# A helical minibinder against a GIY-YIG nuclease family protein

The starting design is a 94-residue minibinder that lays its first two helices, and the loop between them, against a GIY-YIG nuclease family protein from Bacteroidota. All structures and binding effects described here are computed, and however reasonable they look, none has been measured.

Target sequence: MPFCYIIFSEKLNKYYVGACIDLERRLAEHNIGHSKFTSTGVPWELLYMEGYEDLPAAKKREMYIKKQKSRKFIEELIRSSGG

Starting design: SKEEERIKQAIIDVMLAQFTGVARFKRLGWLIPQNQRIFAGQIKRIAERMVEKYPDSGHVPALREILRQVAISKSLLELVERVKEVMRRRLGYQ

Computed backbone of the complex, before any changes:
Amino acid sequence: MPFCYIIFSEKLNKYYVGACIDLERRLAEHNIGHSKFTSTGVPWELLYMEGYEDLPAAKKREMYIKKQKSRKFIEELIRSSGG
Amino acid sequence: SKEEERIKQAIIDVMLAQFTGVARFKRLGWLIPQNQRIFAGQIKRIAERMVEKYPDSGHVPALREILRQVAISKSLLELVERVKEVMRRRLGYQ
Repeated sequence: MPFCYIIFSEKLNKYYVGACIDLERRLAEHNIGHSKFTSTGVPWELLYMEGYEDLPAAKKREMYIKKQKSRKFIEELIRSSGG
Repeated sequence: SKEEERIKQAIIDVMLAQFTGVARFKRLGWLIPQNQRIFAGQIKRIAERMVEKYPDSGHVPALREILRQVAISKSLLELVERVKEVMRRRLGYQ
């Protein structure tokens, strides 16, 4: 099942937004340091995930969240959303 | 050695980040079966990949014990507690 997800690095005090088909594998890649944009922020904590019927839908959500360019938007999404 | 200490600390840090995520999802009522499988699968894949990345490390037995707990635990919360215990006994985690 594809997901849109948000992870947080306490080390960098930063969020990363992504979308993928295999969330278990993708999260592990982030946390092993095998992802270019997230390797310096290990360890990463999963804060949010949202399932979709296909990858394009998950990627559309990812792009929507990224377009807000707003830490406050991300924090409100995480606080107010379930599952 | 310095590398073995670094590997130990990396295992601890990454697993703690997973436990923090689990605790958050539990508090918010988000631990539906699908989300439980995602967290358990992440713990499993992290341990597997660390064994692959550091095959000669003295911490491989701890990682394999974590993998055993993934295989036998009946729930995510049980798994988290069992992995914490492995970390305490084998990795010096407090």

Binder helix 1 follows the target from P43 to M49, where a loop runs into a strand. Along it, binder Q18 hydrogen-bonds to the backbone of target W44, and binder F25 rests on target L46, L47 and M49. In the binder's loop, W30 lies against the target's C-terminal tail.

Helix 2 covers a target helix and the edge of the same strand. Binder I38, F39, Q42 and I46 meet a largely hydrophobic surface that includes target F3, L23, L27, A28 and L46, while binder R45 forms salt bridges with target D22 and E24.

## The connecting loop and the strand edge

With W30K, predicted binding is much stronger than for the starting design. The tryptophan lies against target S81, G82 and G83, whereas the lysine only grazes S81 and G82, so added contact does not explain the gain. A flexible, polar side chain may suit this exposed tail better than a bulky indole does. The variant becomes the incumbent, the design on which further edits are made.

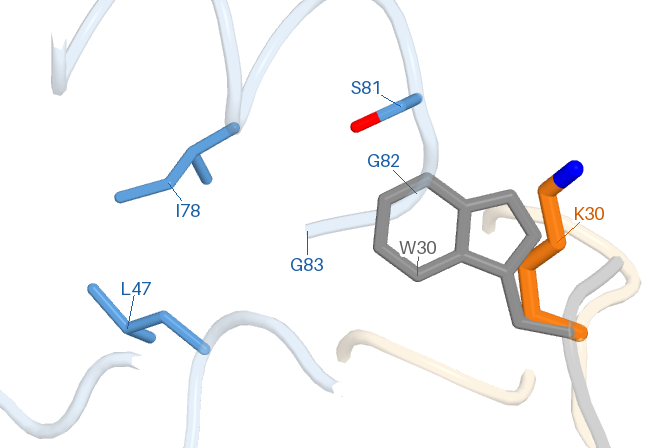
W30K beside target I78, S81, G82 and G83, with the old side chain in gray, the new one in orange and target residues in blue. Throughout, dashed lines are the polar contacts of just the one model drawn; only those that persist from model to model count as bonds in the text.

T20R leaves predicted binding about where it is. In helix 1, the threonine's contact with target E45 gives way to a salt bridge with the same residue. An exposed ion pair often does little more than repay the cost of shedding water, which may be the case here. The incumbent keeps T20.

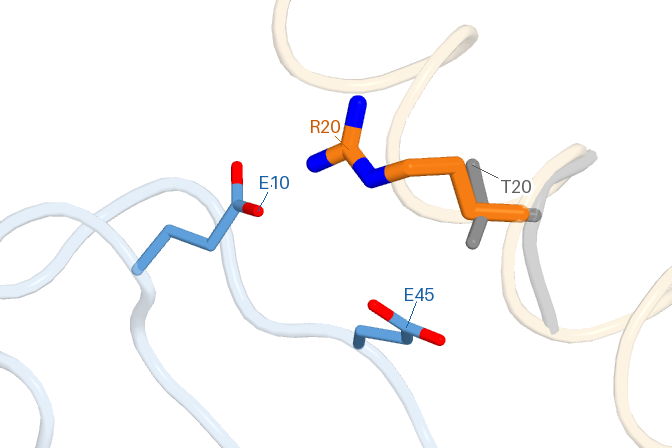
T20R with target E10 and E45.

## The middle of helix 2

Q42I outperforms the incumbent in silico by a wide margin. The glutamine touches target L27 and hydrogen-bonds to target N31. The isoleucine gives up that bond, stays on L27 and adds packing against target E24. Elsewhere, binder Q34 eases off target F3, and binder R45 no longer sits close to the like-charged target R25. The likeliest reading is that a compact hydrocarbon fits beside the target's leucine better than an amide does. The incumbent is now W30K+Q42I.

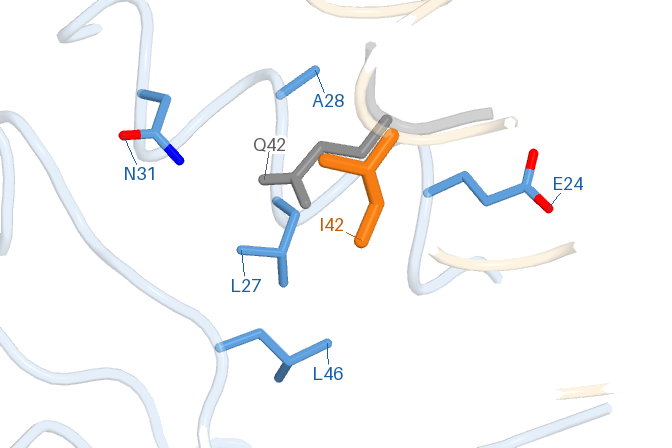
Q42I among target E24, L27, A28, N31 and L46.

## Behind the binding face

M87L makes no appreciable difference to the modelled interaction. The position lies in helix 4, where neither methionine nor leucine keeps up any contact with the target, and the edit is not carried forward.

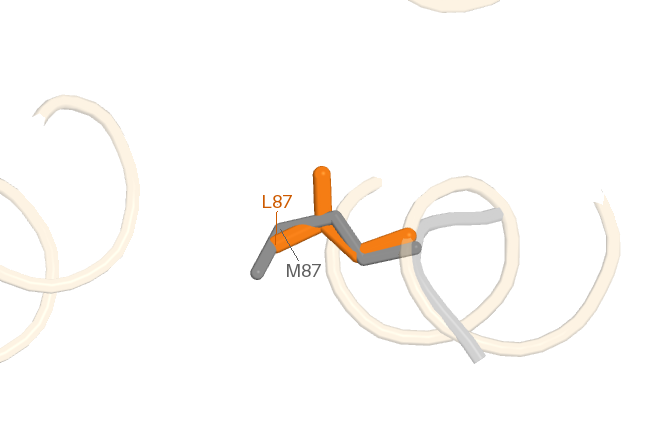
M87L, with no target residue near enough to be drawn.

For F19L, predicted binding is also essentially unchanged. Although it neighbours interface residues in helix 1, this position has no lasting contact with the target with either side chain. Binder Q34 regains target F3, and binder K30 loses a hydrogen bond that it makes in the incumbent to the backbone of target S81. F19 stays.

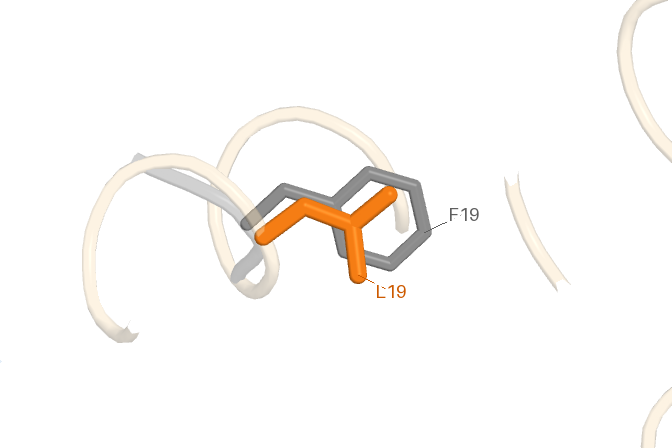
F19L, with no target residue within drawing range.

## Along helix 2

R45L performs on a par with the incumbent in silico. Leucine loses the salt bridge to target D22 but preserves the packing against target E24 and R25. Binder M50 and K53 gain contact with target I32, while binder K30 loses its bond to target S81. Either the salt bridge contributes little or the new packing makes up for it. R45 is retained.

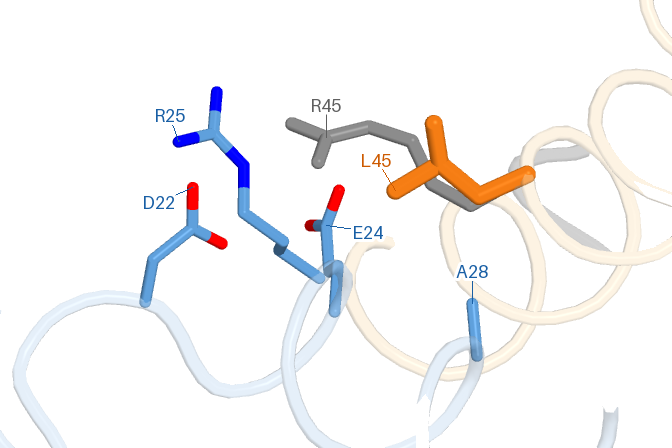
R45L near target D22, E24, R25 and A28.

Q34V is predicted to impair binding severely. The glutamine only brushes target M1 and F3, and the valine variant cannot be placed reliably on the target, so the contacts offer no explanation. One possibility is that a β-branched residue, a poor helix former, disturbs the start of helix 2. The edit is dropped.

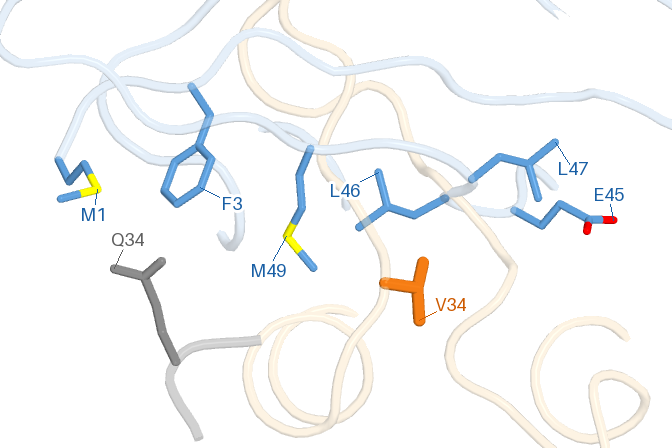
Q34V laid onto the incumbent's pose, near target M1, F3, L46 and M49.

The modelled interaction holds steady with I38M. Methionine reaches the same target residues as isoleucine, namely F3, L23, E24 and M49. This patch seems to accept either a branched or an unbranched hydrophobic side chain of about this size, and the incumbent keeps I38.

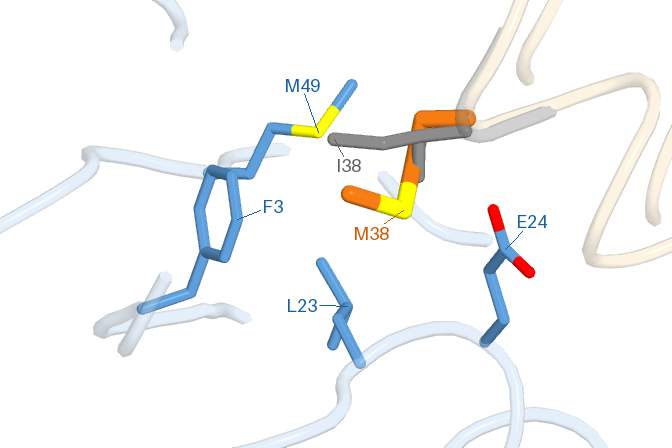
I38M against target F3, L23, E24 and M49.

Q34K has no clear effect on predicted binding and is not adopted. Lysine keeps a glancing contact with target M1 and loses the one with F3, while binder R45 comes close to target R25 again. Set beside the valine result, this suggests that position 34 needs no particular contact, and that a long, polar, helix-friendly residue is enough.

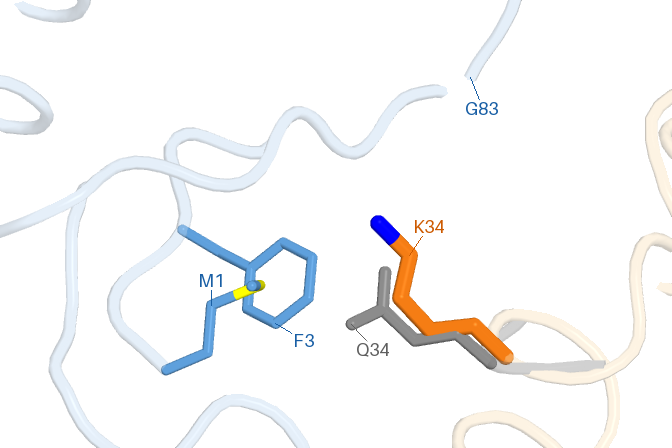
Q34K with target M1, F3 and G83.

With N35W, the modelled interaction gets far weaker. The asparagine sits against target M49, which binder F25 and I38 also touch. No dependable pose emerges for the variant, so its contacts are unknown, but an indole is plausibly too large for this crowded spot. N35 remains.

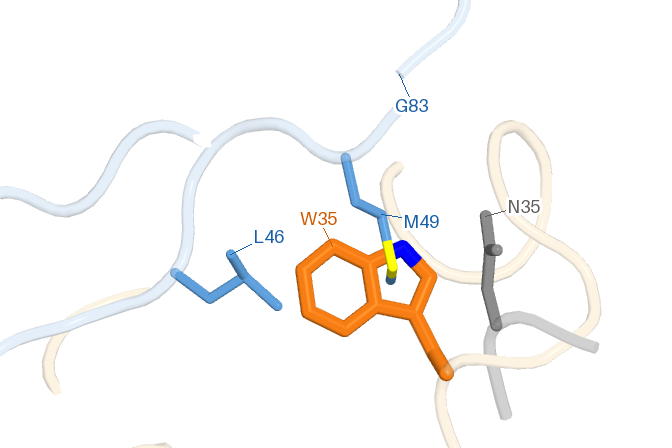
N35W superimposed on the incumbent's pose, beside target L46, M49 and G83.

## Helix 1 along the target's loop and strand

D13M is predicted neither to improve nor to impair binding. The aspartate scarcely reaches target P43, and methionine settles against it. A hydrophobic chain on a proline ring is sensible chemistry, but the contact is probably too peripheral to count for much. The incumbent is unchanged.

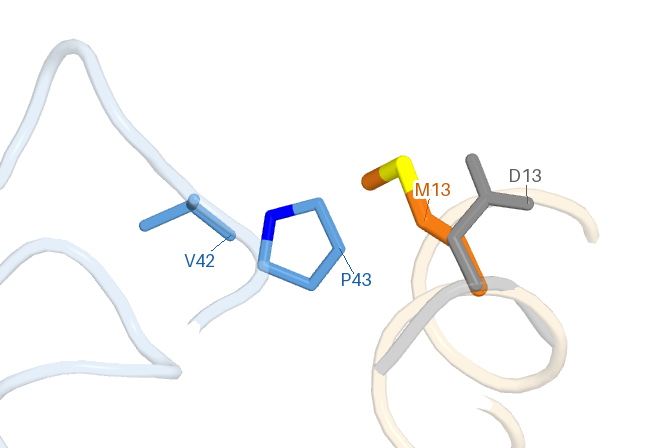
D13M beside target V42 and P43.

Predicted binding is much the same after G21V. The glycine makes only faint contact with target E45 and L46. Valine rests on E45, but binder T20 loses its own contact with that residue and binder F25 comes off target Y48. The added bulk appears to redistribute the packing without improving it, so G21 stays.

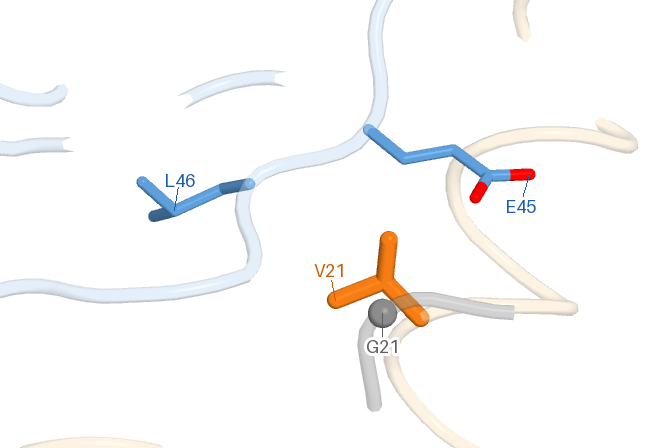
G21V next to target E45 and L46.

## The rim of the interface

R49E underperforms badly in silico and is set aside. Toward the far end of helix 2, the arginine lies on target I32 and hydrogen-bonds to target H34. The glutamate variant has no trustworthy pose to compare with this. Charge repulsion is a reasonable inference, since target E29 is close by and the same face also carries target D22 and E24.

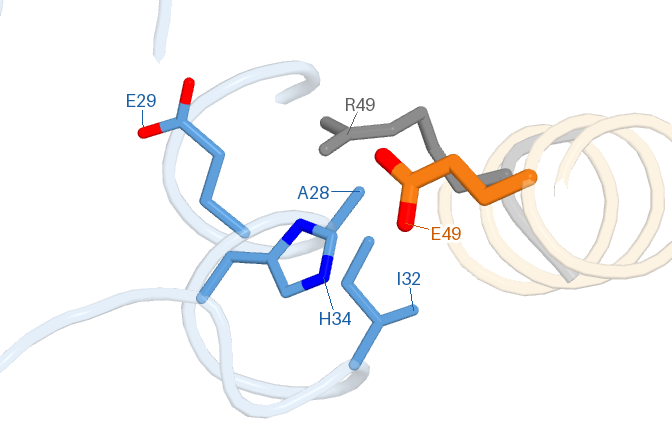
R49E laid onto the incumbent's pose, with target A28, E29, I32 and H34.

Back on helix 1, D13N leaves the modelled interaction about as strong as before. Asparagine, like aspartate, only skims target P43. With acidic, neutral polar and hydrophobic residues all faring alike, position 13 looks permissive, and D13 is kept.

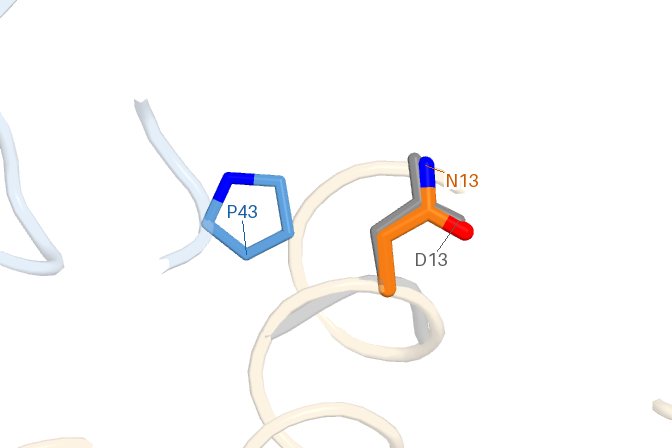
D13N beside target P43.

R49F roughly matches the incumbent in silico. The ring loses the hydrogen bond to target H34 but spreads over target R25, A28, E29 and I32, while binder R45 ends up near the positive charge of target R25. Broader packing may offset the lost bond, but there is no net gain and the edit is not taken up.

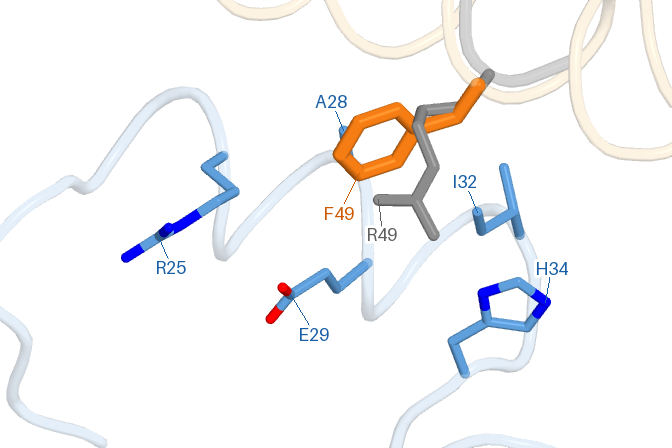
R49F with target R25, A28, E29, I32 and H34.

R49N likewise brings no real change in predicted binding. Asparagine keeps only the contact with target I32, and binder R45 again approaches target R25. Position 49 therefore seems to need neither a positive charge, nor the bond to target H34, nor a large surface. That supports negative charge as the trouble with glutamate. The incumbent retains R49.

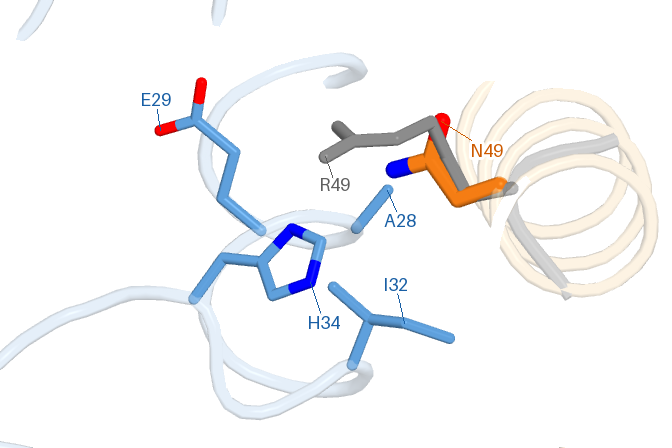
R49N with target A28, E29, I32 and H34.

## Around target L27 and N31

With I42Y, predicted binding is weaker. Isoleucine sits on target E24 and L27. Tyrosine keeps L27, leaves E24, reaches target A28 and L46, and hydrogen-bonds to target N31. Its neighbours shift too: binder I46 loses target N31, while binder F25 and Q34 pick up target L46 and F3, respectively. The large ring may be unsettling the fit of helix 2 despite its added contacts. Both glutamine and tyrosine bond to target N31 from here, and both do worse than isoleucine, which stays.

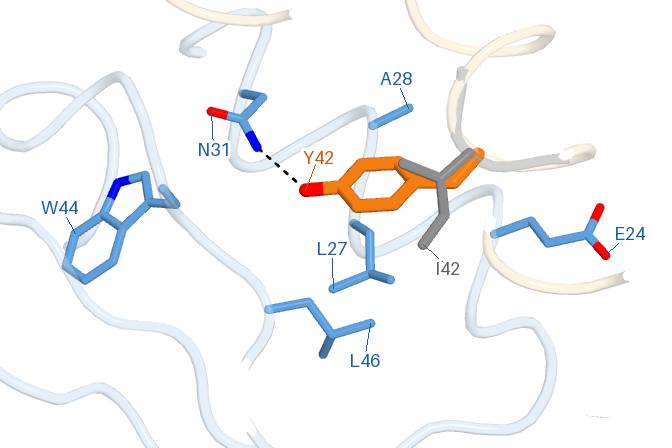
I42Y among target E24, L27, A28, N31, W44 and L46.

Q18E is predicted to impair binding. The glutamine in helix 1 hydrogen-bonds to the backbone of target W44, whereas glutamate bonds to target N31 instead. As in the tyrosine variant, binder I46 loses target N31 and binder F25 gains target L46. An amide can donate a hydrogen bond to a backbone carbonyl and a carboxylate cannot, which may explain the switch, and partly burying a charge could add to the cost. Q18 is kept.

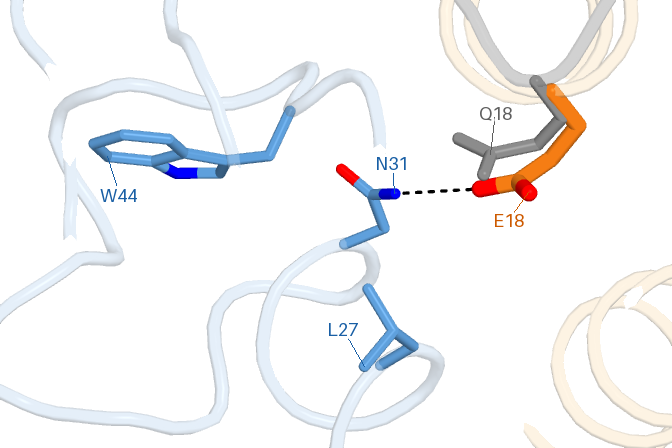
Q18E with target L27, N31 and W44.

## The whole interface

The best design overall is W30K+Q42I, whose predicted binding is much stronger than that of the starting design and whose interface is modelled with confidence.

Final design: SKEEERIKQAIIDVMLAQFTGVARFKRLGKLIPQNQRIFAGIIKRIAERMVEKYPDSGHVPALREILRQVAISKSLLELVERVKEVMRRRLGYQ

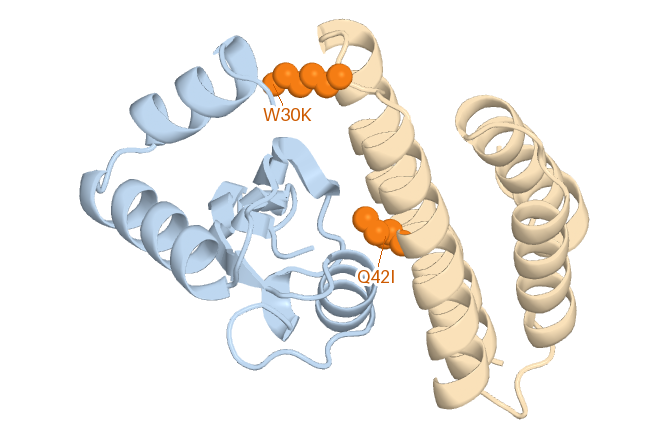
The final complex, with the target in pale blue, the binder in pale orange and the side chains of binder K30 and I42 as orange spheres.

The predictions favor a binder that covers the target's helix and adjacent strand with closely fitting hydrophobic side chains. The clearest preference is for a compact aliphatic residue at binder position 42, against target E24 and L27, while position 38 takes isoleucine or methionine. Binder F25, F39 and I46 complete this surface in the model, although no variant tests them.

Among the binder's polar positions, the predictions favor glutamine at 18 for its bond to the backbone of target W44, and the small asparagine at 35 against target M49. At 30 they prefer lysine to tryptophan, and in the final model that lysine hydrogen-bonds to the backbone of target I78 and S81. Position 34 does equally well with glutamine or lysine. Binder positions 13, 20, 21, 45 and 49 allow some freedom, but none of the replacements tried there improves predicted binding.

What the predictions disfavor is a large aromatic at binder position 30, 35 or 42, valine at 34, and a negative charge at 18 or 49.